A methionine in a surface loop, with an acidic patch nearby, marks the site on this target, a DUF5666 domain-containing protein from Fodinibius. The binder is a 126-residue nanobody (VHH), numbered sequentially rather than by an antibody scheme. All structures and effects described here are computed, and none is measured in a laboratory.

Target sequence: MGRITKLLFVLLIAVTITQCNNINSTPDTDLHFEGEVTYMELEGGFWAVQTDEETYEPTNLPSEFQKDGLEVTVSANIEENMGSIRMVGPIIRIVDIAKR

Starting nanobody: QVQLQESGGGLVQAGGSLRLSCAASGNIFRPPPMGWYRQAPGKERELVASIYRLGFTSYADSVKGRFTISRDNAKNTVYLQMNSLKPEDTAVYYCAALEFGPGGPRPSSRGIKIYWGQGTQVTVSS

Folding the sequences together gives this model.
């Protein structure tokens, strides 16, 4: 193993370390909260995620989370370009959701 | 057990401004979600602007950038500032408040009630 081979190995390690730092960066979302999935029987029915302080109307609640009473942790953005016909709470787009 | 009283409607020329007020009274222990609906003759009532418990707001596309909803929690009053008014904005404007049913620390989806004001006429002449 010559000196050139050792330099190439060190360069490859430095490149991978740099890429790992960039890969793990997640964008901040407008909201991060714990809440309860609730089926709302208003205006023909819809899914909401409720906290102690607010009710959110997600545009993209995945079907596996569509269970009344399900406790979740949510990262989401506010959808400022969409109005709700129901006035229940802010419309959100979920970025990440997990069962608690 | 929420009562809503609107004021501030009237006749205005296109391009003008009006400010609607909605005073809420009754059993209010937390600011409820509140909003403004409008209904033009022969049309369905539509939600125009909303303000939620934490102060987030929403607007219909037709009024975004021209209308602003705000709240004075000390007075339990919600306002709709309407600028750059168009003849298409002519309607009866209704204040509404949403009461969730009883429950623990989270509102119950059962027993959700919408309280309506009496409505105030806004007429925008061309």
């Amino acid at each position: 193993m010559g000196r050139i081979t050792k330099l190439l190995f060190v360069l490859l390690i430095a490149v991978t370390i740099t890429q790992c730092n960039n890969i793990n960066s997640t964008p901040d979302t407008d909201l991060h909260f714990e809440g309860e999935v609730t089926y709302m029987e208003l205006e023909g029915g819809f899914w909401a995620v409720q906290t102690d302080e607010e009710t959110y109307e997600p545009t993209n609640l995945p079907s596996e989370f569509q269970k009344d009473g399900l406790e979740v942790t949510v990262s989401a953005n506010i959808e400022e370009n969409m109005g709700s016909i129901r006035m229940v709470g802010p419309i959100i787009r979920i970025v990440d959701i997990a069962k608690r | 057990q929420v009562q809503l009283q609107e004021s501030g409607g009237g006749l205005v020329q296109a391009g003008g401004s009006l400010r609607l007020s909605c005073a809420a009274s009754g059993n209010i222990f937390r600011p409820p979600p509140m909003g403004w609906y409008r209904q033009a003759p022969g049309k369905e009532r539509e939600l125009v602007a909303s303000i939620y418990r934490l102060g987030f707001t929403s607007y219909a596309d037709s009024v975004k950038g021209r209308f602003t909803i705000s709240r004075d929690n000390a007075k339990n009053t919600v306002y709709l500032q309407m600028n750059s008014l168009k003849p298409e904005d002519t309607a009866v404007y209704y204040c509404a408040a949403l009461e969730f049913g009883p429950g623990g620390p989270r509102p119950s989806s059962r027993g959700i009630k919408i309280y309506w004001g009496q409505g105030t006429q806004v007429t925008v002449s061309s």

Each step mutates the running best, initially the starting nanobody, and is compared with it.

## Step 1: R30Y and Y52V

Binder Arg30 (CDR1) hydrogen-bonds to the backbone of target Asp52. Binder Tyr52 (CDR2) lies along the target's Met87–Pro90 loop and bonds to the Gly89 backbone. Of the two designs, the running best is by far the better predicted binder. The variant finds no reliable pose. Valine may be too short to cover the loop, though either mutation could be responsible.

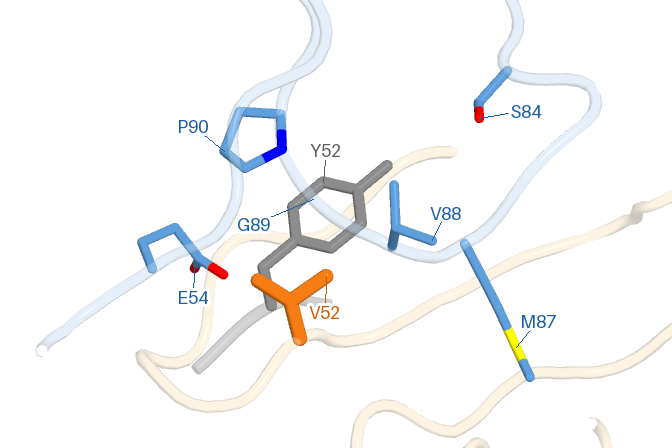
Y52V near target Met87–Pro90, with the old side chain gray, the new one orange and target residues blue. In every panel, a dashed line is a polar contact in that particular model; a bond that most other predictions lack is treated as absent in the text.

## Step 2: F56Y and P107Y

Binder Phe56 (CDR2) rests against target Leu31, Ile78 and Pro90, while the backbone of Pro107 (CDR3) bonds to target Gln50. The variant may well bind as tightly as the running best, by prediction, and is not adopted. Both tyrosines preserve these contacts, plausibly because one retains a ring and the other interacts through its backbone.

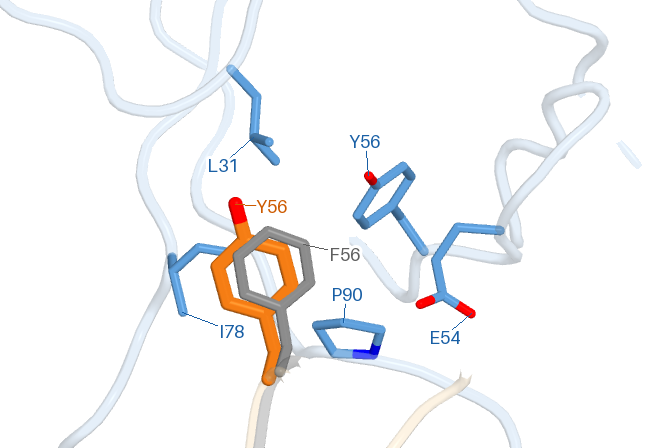
F56Y with target Leu31, Ile78 and Pro90.

## Step 3: F56M

Methionine replaces the ring that meets target Leu31, Ile78 and Pro90. In the model, F56M appears neutral for binding, and the running best stands. Met56 reaches only Pro90, suggesting that full coverage of this hydrophobic patch is dispensable.

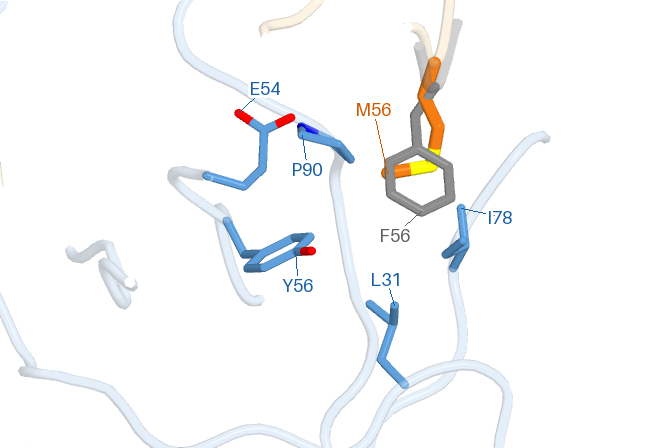
F56M beside target Leu31, Ile78 and Pro90.

## Step 4: G35T and R106S

Binder Gly35 (CDR1) grazes target Met87. Binder Arg106 (CDR3) forms salt bridges with target Glu36, Asp52 and Glu71. The better predicted binder is the running best. Thr35 contacts Met87, but Ser106 offers only a backbone bond to target Gln50. Lost charge pairing is a likely cost, although neither mutation is isolated.

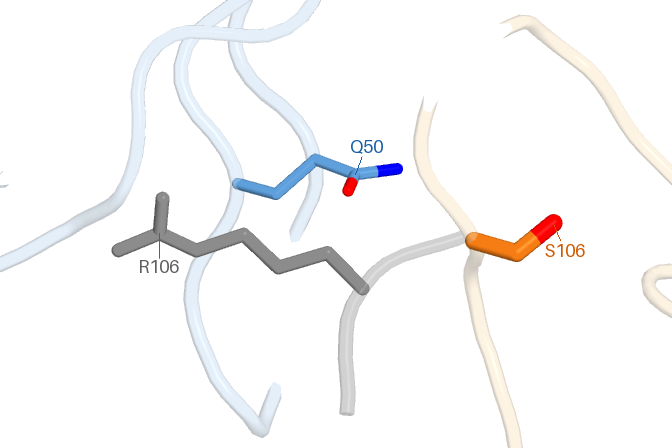
R106S near target Gln50, with the old binder superimposed on the new pose.

## Step 5: R30Y and G35F

Binder Arg30 bonds to the target's Asp52 backbone, and binder Gly35 sits at the edge of target Met87. This variant is expected to bind much less tightly than the running best. Tyr30 makes no stable contact. Phe35 meets Met87, but binder Leu47, Tyr52 and Ala96 all lose it, so the ring may crowd the methionine out of place.

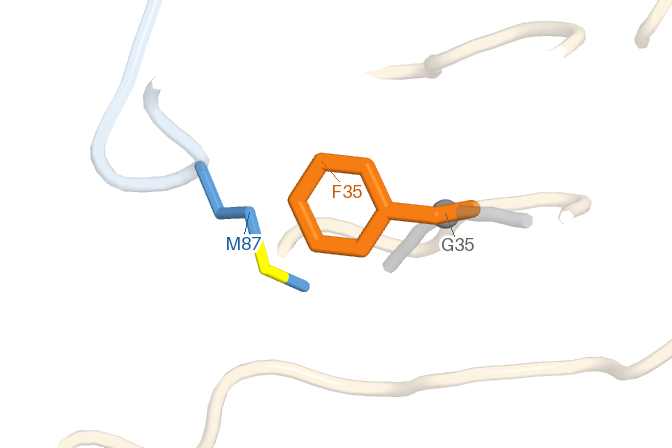
G35F with target Met87.

## Step 6: L54F and I114N

Binder Leu54 (CDR2) lies against target Glu53 and Glu54, bonding to the latter through its backbone. Ile114 (CDR3) brushes target Leu42. Per the calculation, the pair appears to compromise binding severely. No dependable pose emerges, leaving no contacts to explain the loss.

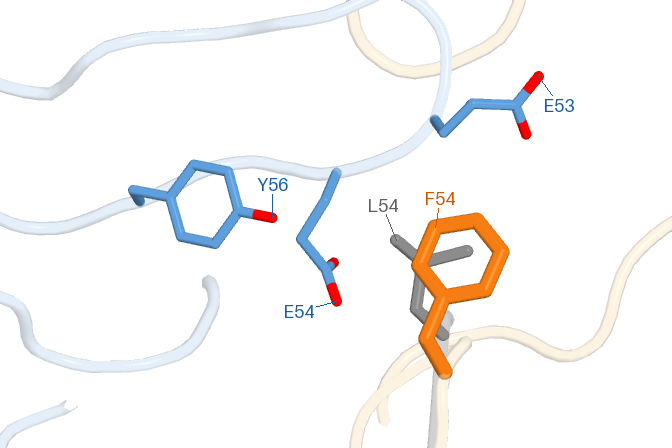
L54F near target Glu53, Glu54 and Tyr56.

## Step 7: P33W and S58N

Binder Pro33 (CDR1) lightly touches target Met87 and Val88, and Ser58 (CDR2) just reaches target Met82. The running best is much the better binder in the model, which cannot place the variant with confidence. Tryptophan may be too bulky beside the loop, but this remains conjecture.

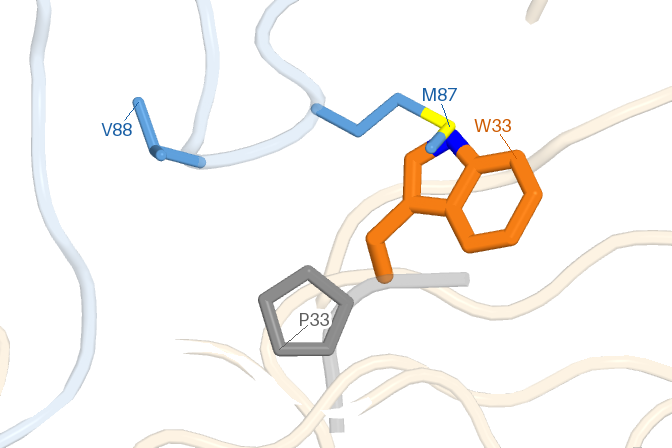
P33W near target Met87 and Val88.

## Step 8: Y52W and R106K

Binder Tyr52 covers the target's Met87–Pro90 loop, and Arg106 pairs with the target's acidic residues. The variant is predicted to bind less tightly than the running best. Trp52 stays on the loop and bonds to the Met87 backbone, whereas Lys106 forms no salt bridges. Positive charge alone may not replace arginine's reach and broad guanidinium group, though Y52W could also contribute.

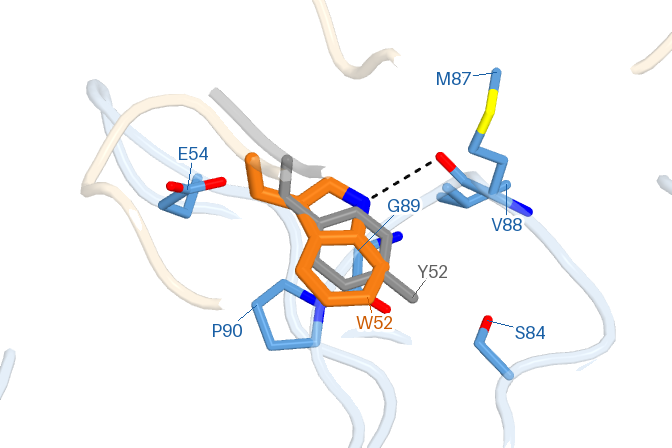
Y52W with target Met87–Pro90.

## Step 9: I114Y

Binder Ile114 makes only marginal contact with target Leu42. In the computed run, I114Y appears to boost binding, and the variant becomes the running best. Tyr114 settles against target Leu42 and Arg86 and hydrogen-bonds to the Arg86 backbone, while framework Tyr37 gains a bond to the target's Ile85 backbone. The longer, polar-tipped ring probably bridges a gap that isoleucine leaves open, outweighing the loss of binder Tyr52's bond to target Gly89.

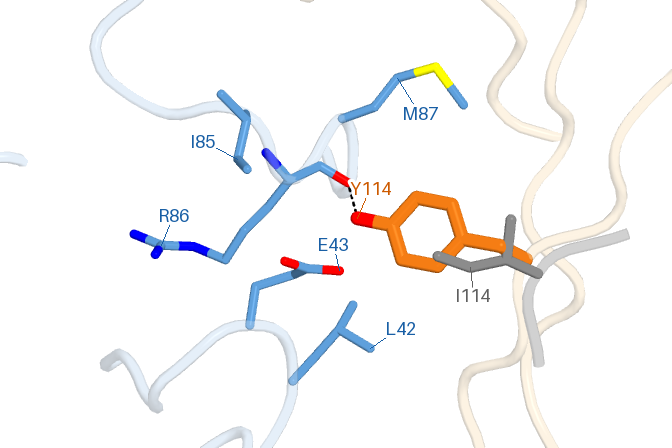
I114Y with target Leu42, Ile85, Arg86 and Met87.

## Step 10: G35S and Y52H

Binder Gly35 borders target Met87, and Tyr52 still lies along the target's Met87–Pro90 loop. Between the two designs, the prediction strongly favors the running best. The variant has no trustworthy pose. A smaller, more polar ring may suit this nonpolar surface poorly, or serine may intrude on Met87.

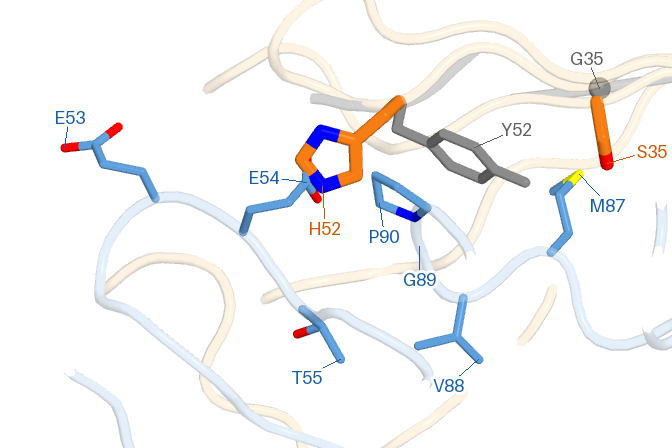
Y52H and G35S near target Glu53–Thr55 and Met87–Pro90, with the variant superimposed on the earlier design's pose.

## Step 11: L54G and F56R

Binder Leu54 contacts target Glu53 and Glu54, and Phe56 contacts target Leu31, Ile78 and Pro90. The variant may well bind more tightly, according to the model, and takes over as the running best. Gly54 adds a backbone-to-backbone bond with Glu53, and Arg56 retains Ile78 and Pro90. Neighboring binder Arg53 gains bonds to target Gln50 and the Thr51 and Asp52 backbones. CDR2 seems to seat more closely, though neither mutation can be credited separately.

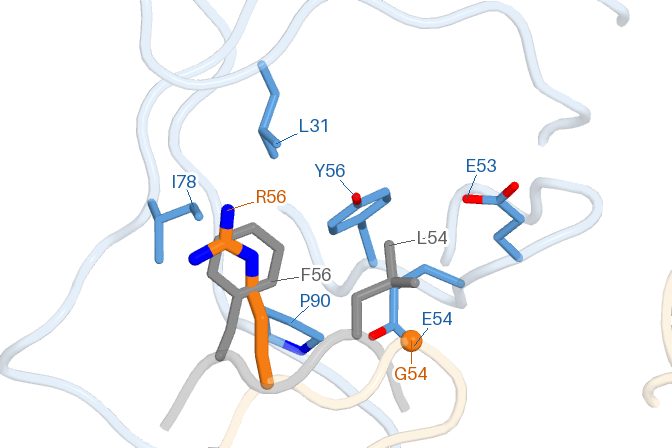
F56R and L54G with target Leu31, Glu53, Glu54, Ile78 and Pro90.

## Step 12: R30K and G54S

Binder Arg30 now has no persistent target contact, while Gly54 bonds through its backbone to target Glu53 and Glu54. Together the mutations appear to boost modelled binding, and both are carried forward. Lys30 also lacks stable contacts. Ser54 keeps the Glu53 bond and both touches and hydrogen-bonds to Glu54. A small hydroxyl group beside a carboxylate is the likelier explanation, although it is not tested alone.

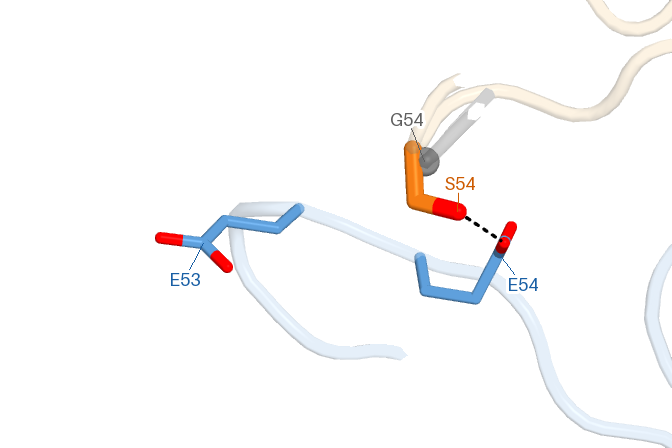
G54S with target Glu53 and Glu54.

## Step 13: L98F

Binder Leu98 (CDR3) sits against target Leu42 and Val88. The better predicted binder of the two is the running best. Phe98 keeps both partners, but binder Arg53 and Ser109 lose their bonds to target Gln50 and Tyr39, respectively. The extra bulk may nudge the surrounding interface out of register.

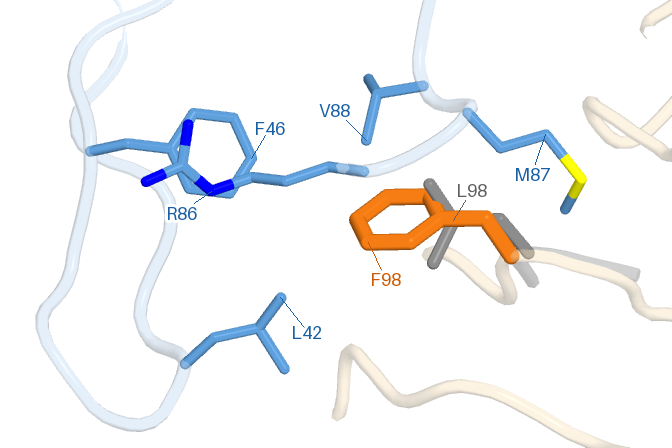
L98F with target Leu42, Phe46 and Val88.

## Step 14: Y52F and Y114A

Binder Tyr52 covers the target's Met87–Pro90 loop. Tyr114 contacts target Leu42, Glu43, Arg86 and Met87 and bonds to the Arg86 backbone. The variant is expected to bind less tightly than the running best. Phe52 preserves the loop contacts, whereas Ala114 only skims Leu42 and binder Tyr37 loses its bond to target Ile85. This points to position 114 as the probable cost.

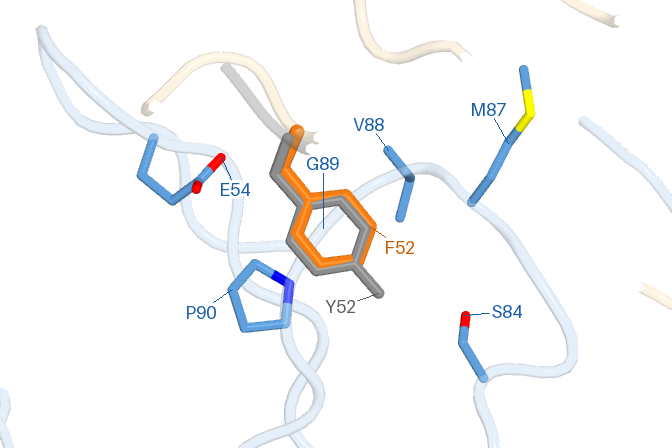
Y52F with target Met87–Pro90.

## Step 15: Y52I and Y114S

These mutations remove the binder's rings from the target's Met87–Pro90 loop and from beside target Leu42 and Arg86. Per the model, they appear to compromise binding greatly. No reliable pose is found, consistent with a need for aromatic surface at one or both positions.

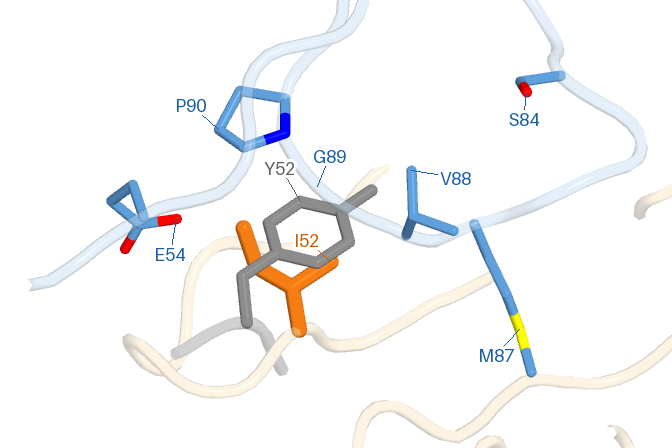
Y52I near target Met87–Pro90.

## Step 16: S54R and Y114I

Binder Ser54 bonds to target Glu53 and Glu54, and Tyr114 spans target Leu42 and Arg86. The running best is the far better predicted binder. Arg54 forms a salt bridge with Glu53, but the serine's hydrogen bonds disappear and binder Arg53 releases target Gln50. Ile114 scarcely reaches target Met87. The new charge pair seems unable to offset these losses.

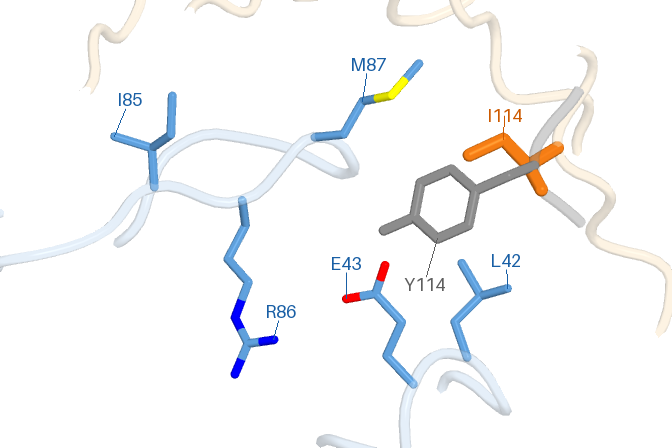
Y114I with target Leu42, Arg86 and Met87.

## Step 17: P107F and Y114A

Binder Pro107 now just grazes target Gln50, while Tyr114 engages target Leu42, Glu43, Arg86 and Met87. The variant is computed to bind much less tightly than the running best. The pose shifts, with Phe107 meeting target Met40 and Leu42 and Ala114 making no stable contact. Binder Leu98 loses Leu42, suggesting that the new ring competes for that surface once the tyrosine is gone.

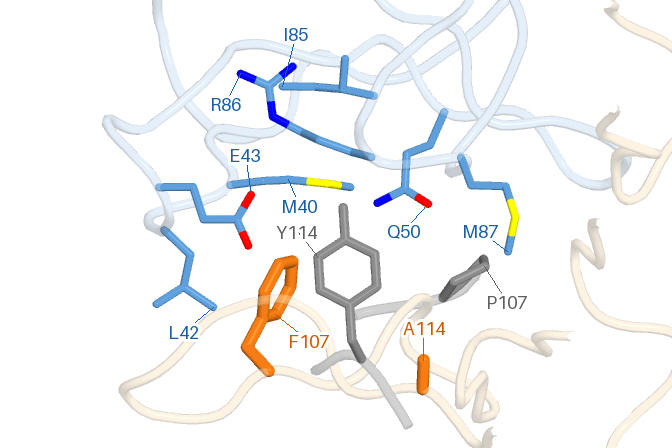
Y114A and P107F with target Met40, Leu42, Gln50 and Arg86.

## Step 18: R53S

Binder Arg53 (CDR2) hydrogen-bonds to target Gln50 and Thr55 and to the backbones of Thr51, Asp52 and Glu54. In the calculation, R53S appears to compromise binding. Ser53 only brushes target Glu53 and Glu54 and is presumably too short to sustain the network.

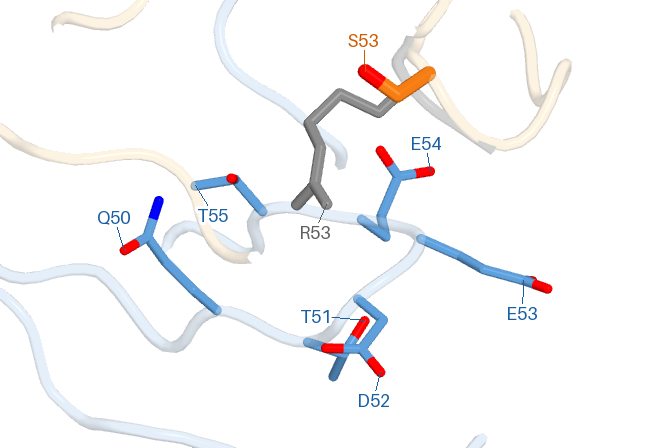
R53S with target Gln50–Thr55.

## Step 19: R53K

Lysine replaces the binder arginine that bonds along target Gln50–Thr55, preserving its charge. Of the two, the running best is the better predicted binder. Lys53 keeps only the bond to the target's Asp52 backbone and contact with Glu53. Arginine's spread of hydrogen-bond donors probably matters beyond its charge.

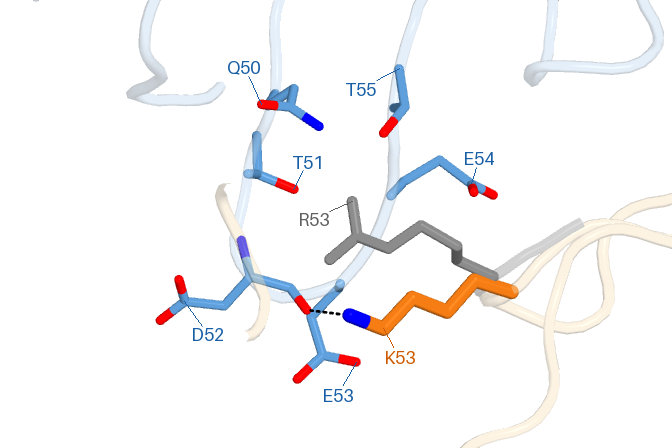
R53K with target Gln50–Thr55.

## What the predictions favor

The best design overall comes from step 12 and carries R30K, L54S, F56R and I114Y. It has a confidently modelled interface and is predicted to bind far better than the starting nanobody.

Final sequence: QVQLQESGGGLVQAGGSLRLSCAASGNIFKPPPMGWYRQAPGKERELVASIYRSGRTSYADSVKGRFTISRDNAKNTVYLQMNSLKPEDTAVYYCAALEFGPGGPRPSSRGIKYYWGQGTQVTVSS

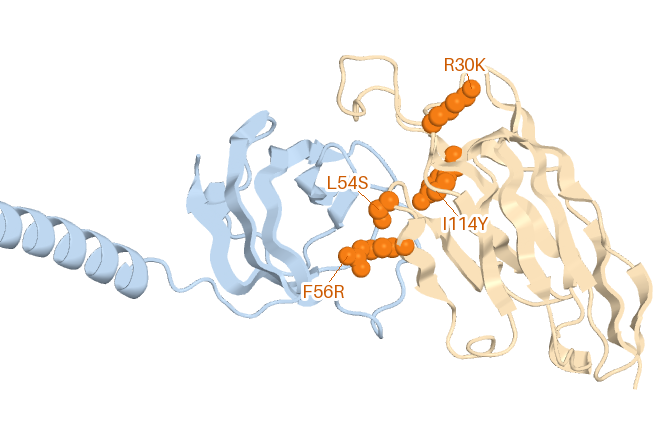
The final complex, with the target pale blue, the binder pale orange and side chains that differ from the start as orange spheres.

Around the target's Met87–Pro90 loop and Leu42, the predictions favor close nonpolar contact without crowding. This means a large aromatic ring at binder position 52, leucine rather than phenylalanine at 98, and tyrosine at 114, which also bonds to the target's Arg86 backbone. Binder Leu47 and Ala96 flank target Met87, and glycine at 35 appears to leave it room.

On the acidic side, they favor arginine at binder position 53 for hydrogen bonds along target Gln50–Thr55, and arginine at 106 for salt bridges with target Glu36 and Asp52. A small residue, preferably serine, suits position 54, while position 56 tolerates varied long or aromatic side chains.

The changes to avoid are shortening the side chains at 52 or 114, adding bulk at 35, 54 or 98, and substituting lysine or serine for Arg53 or Arg106. Only the effects at 53 and 98 and the gain from Tyr114 are isolated by single mutations, so the other preferences are more tentative.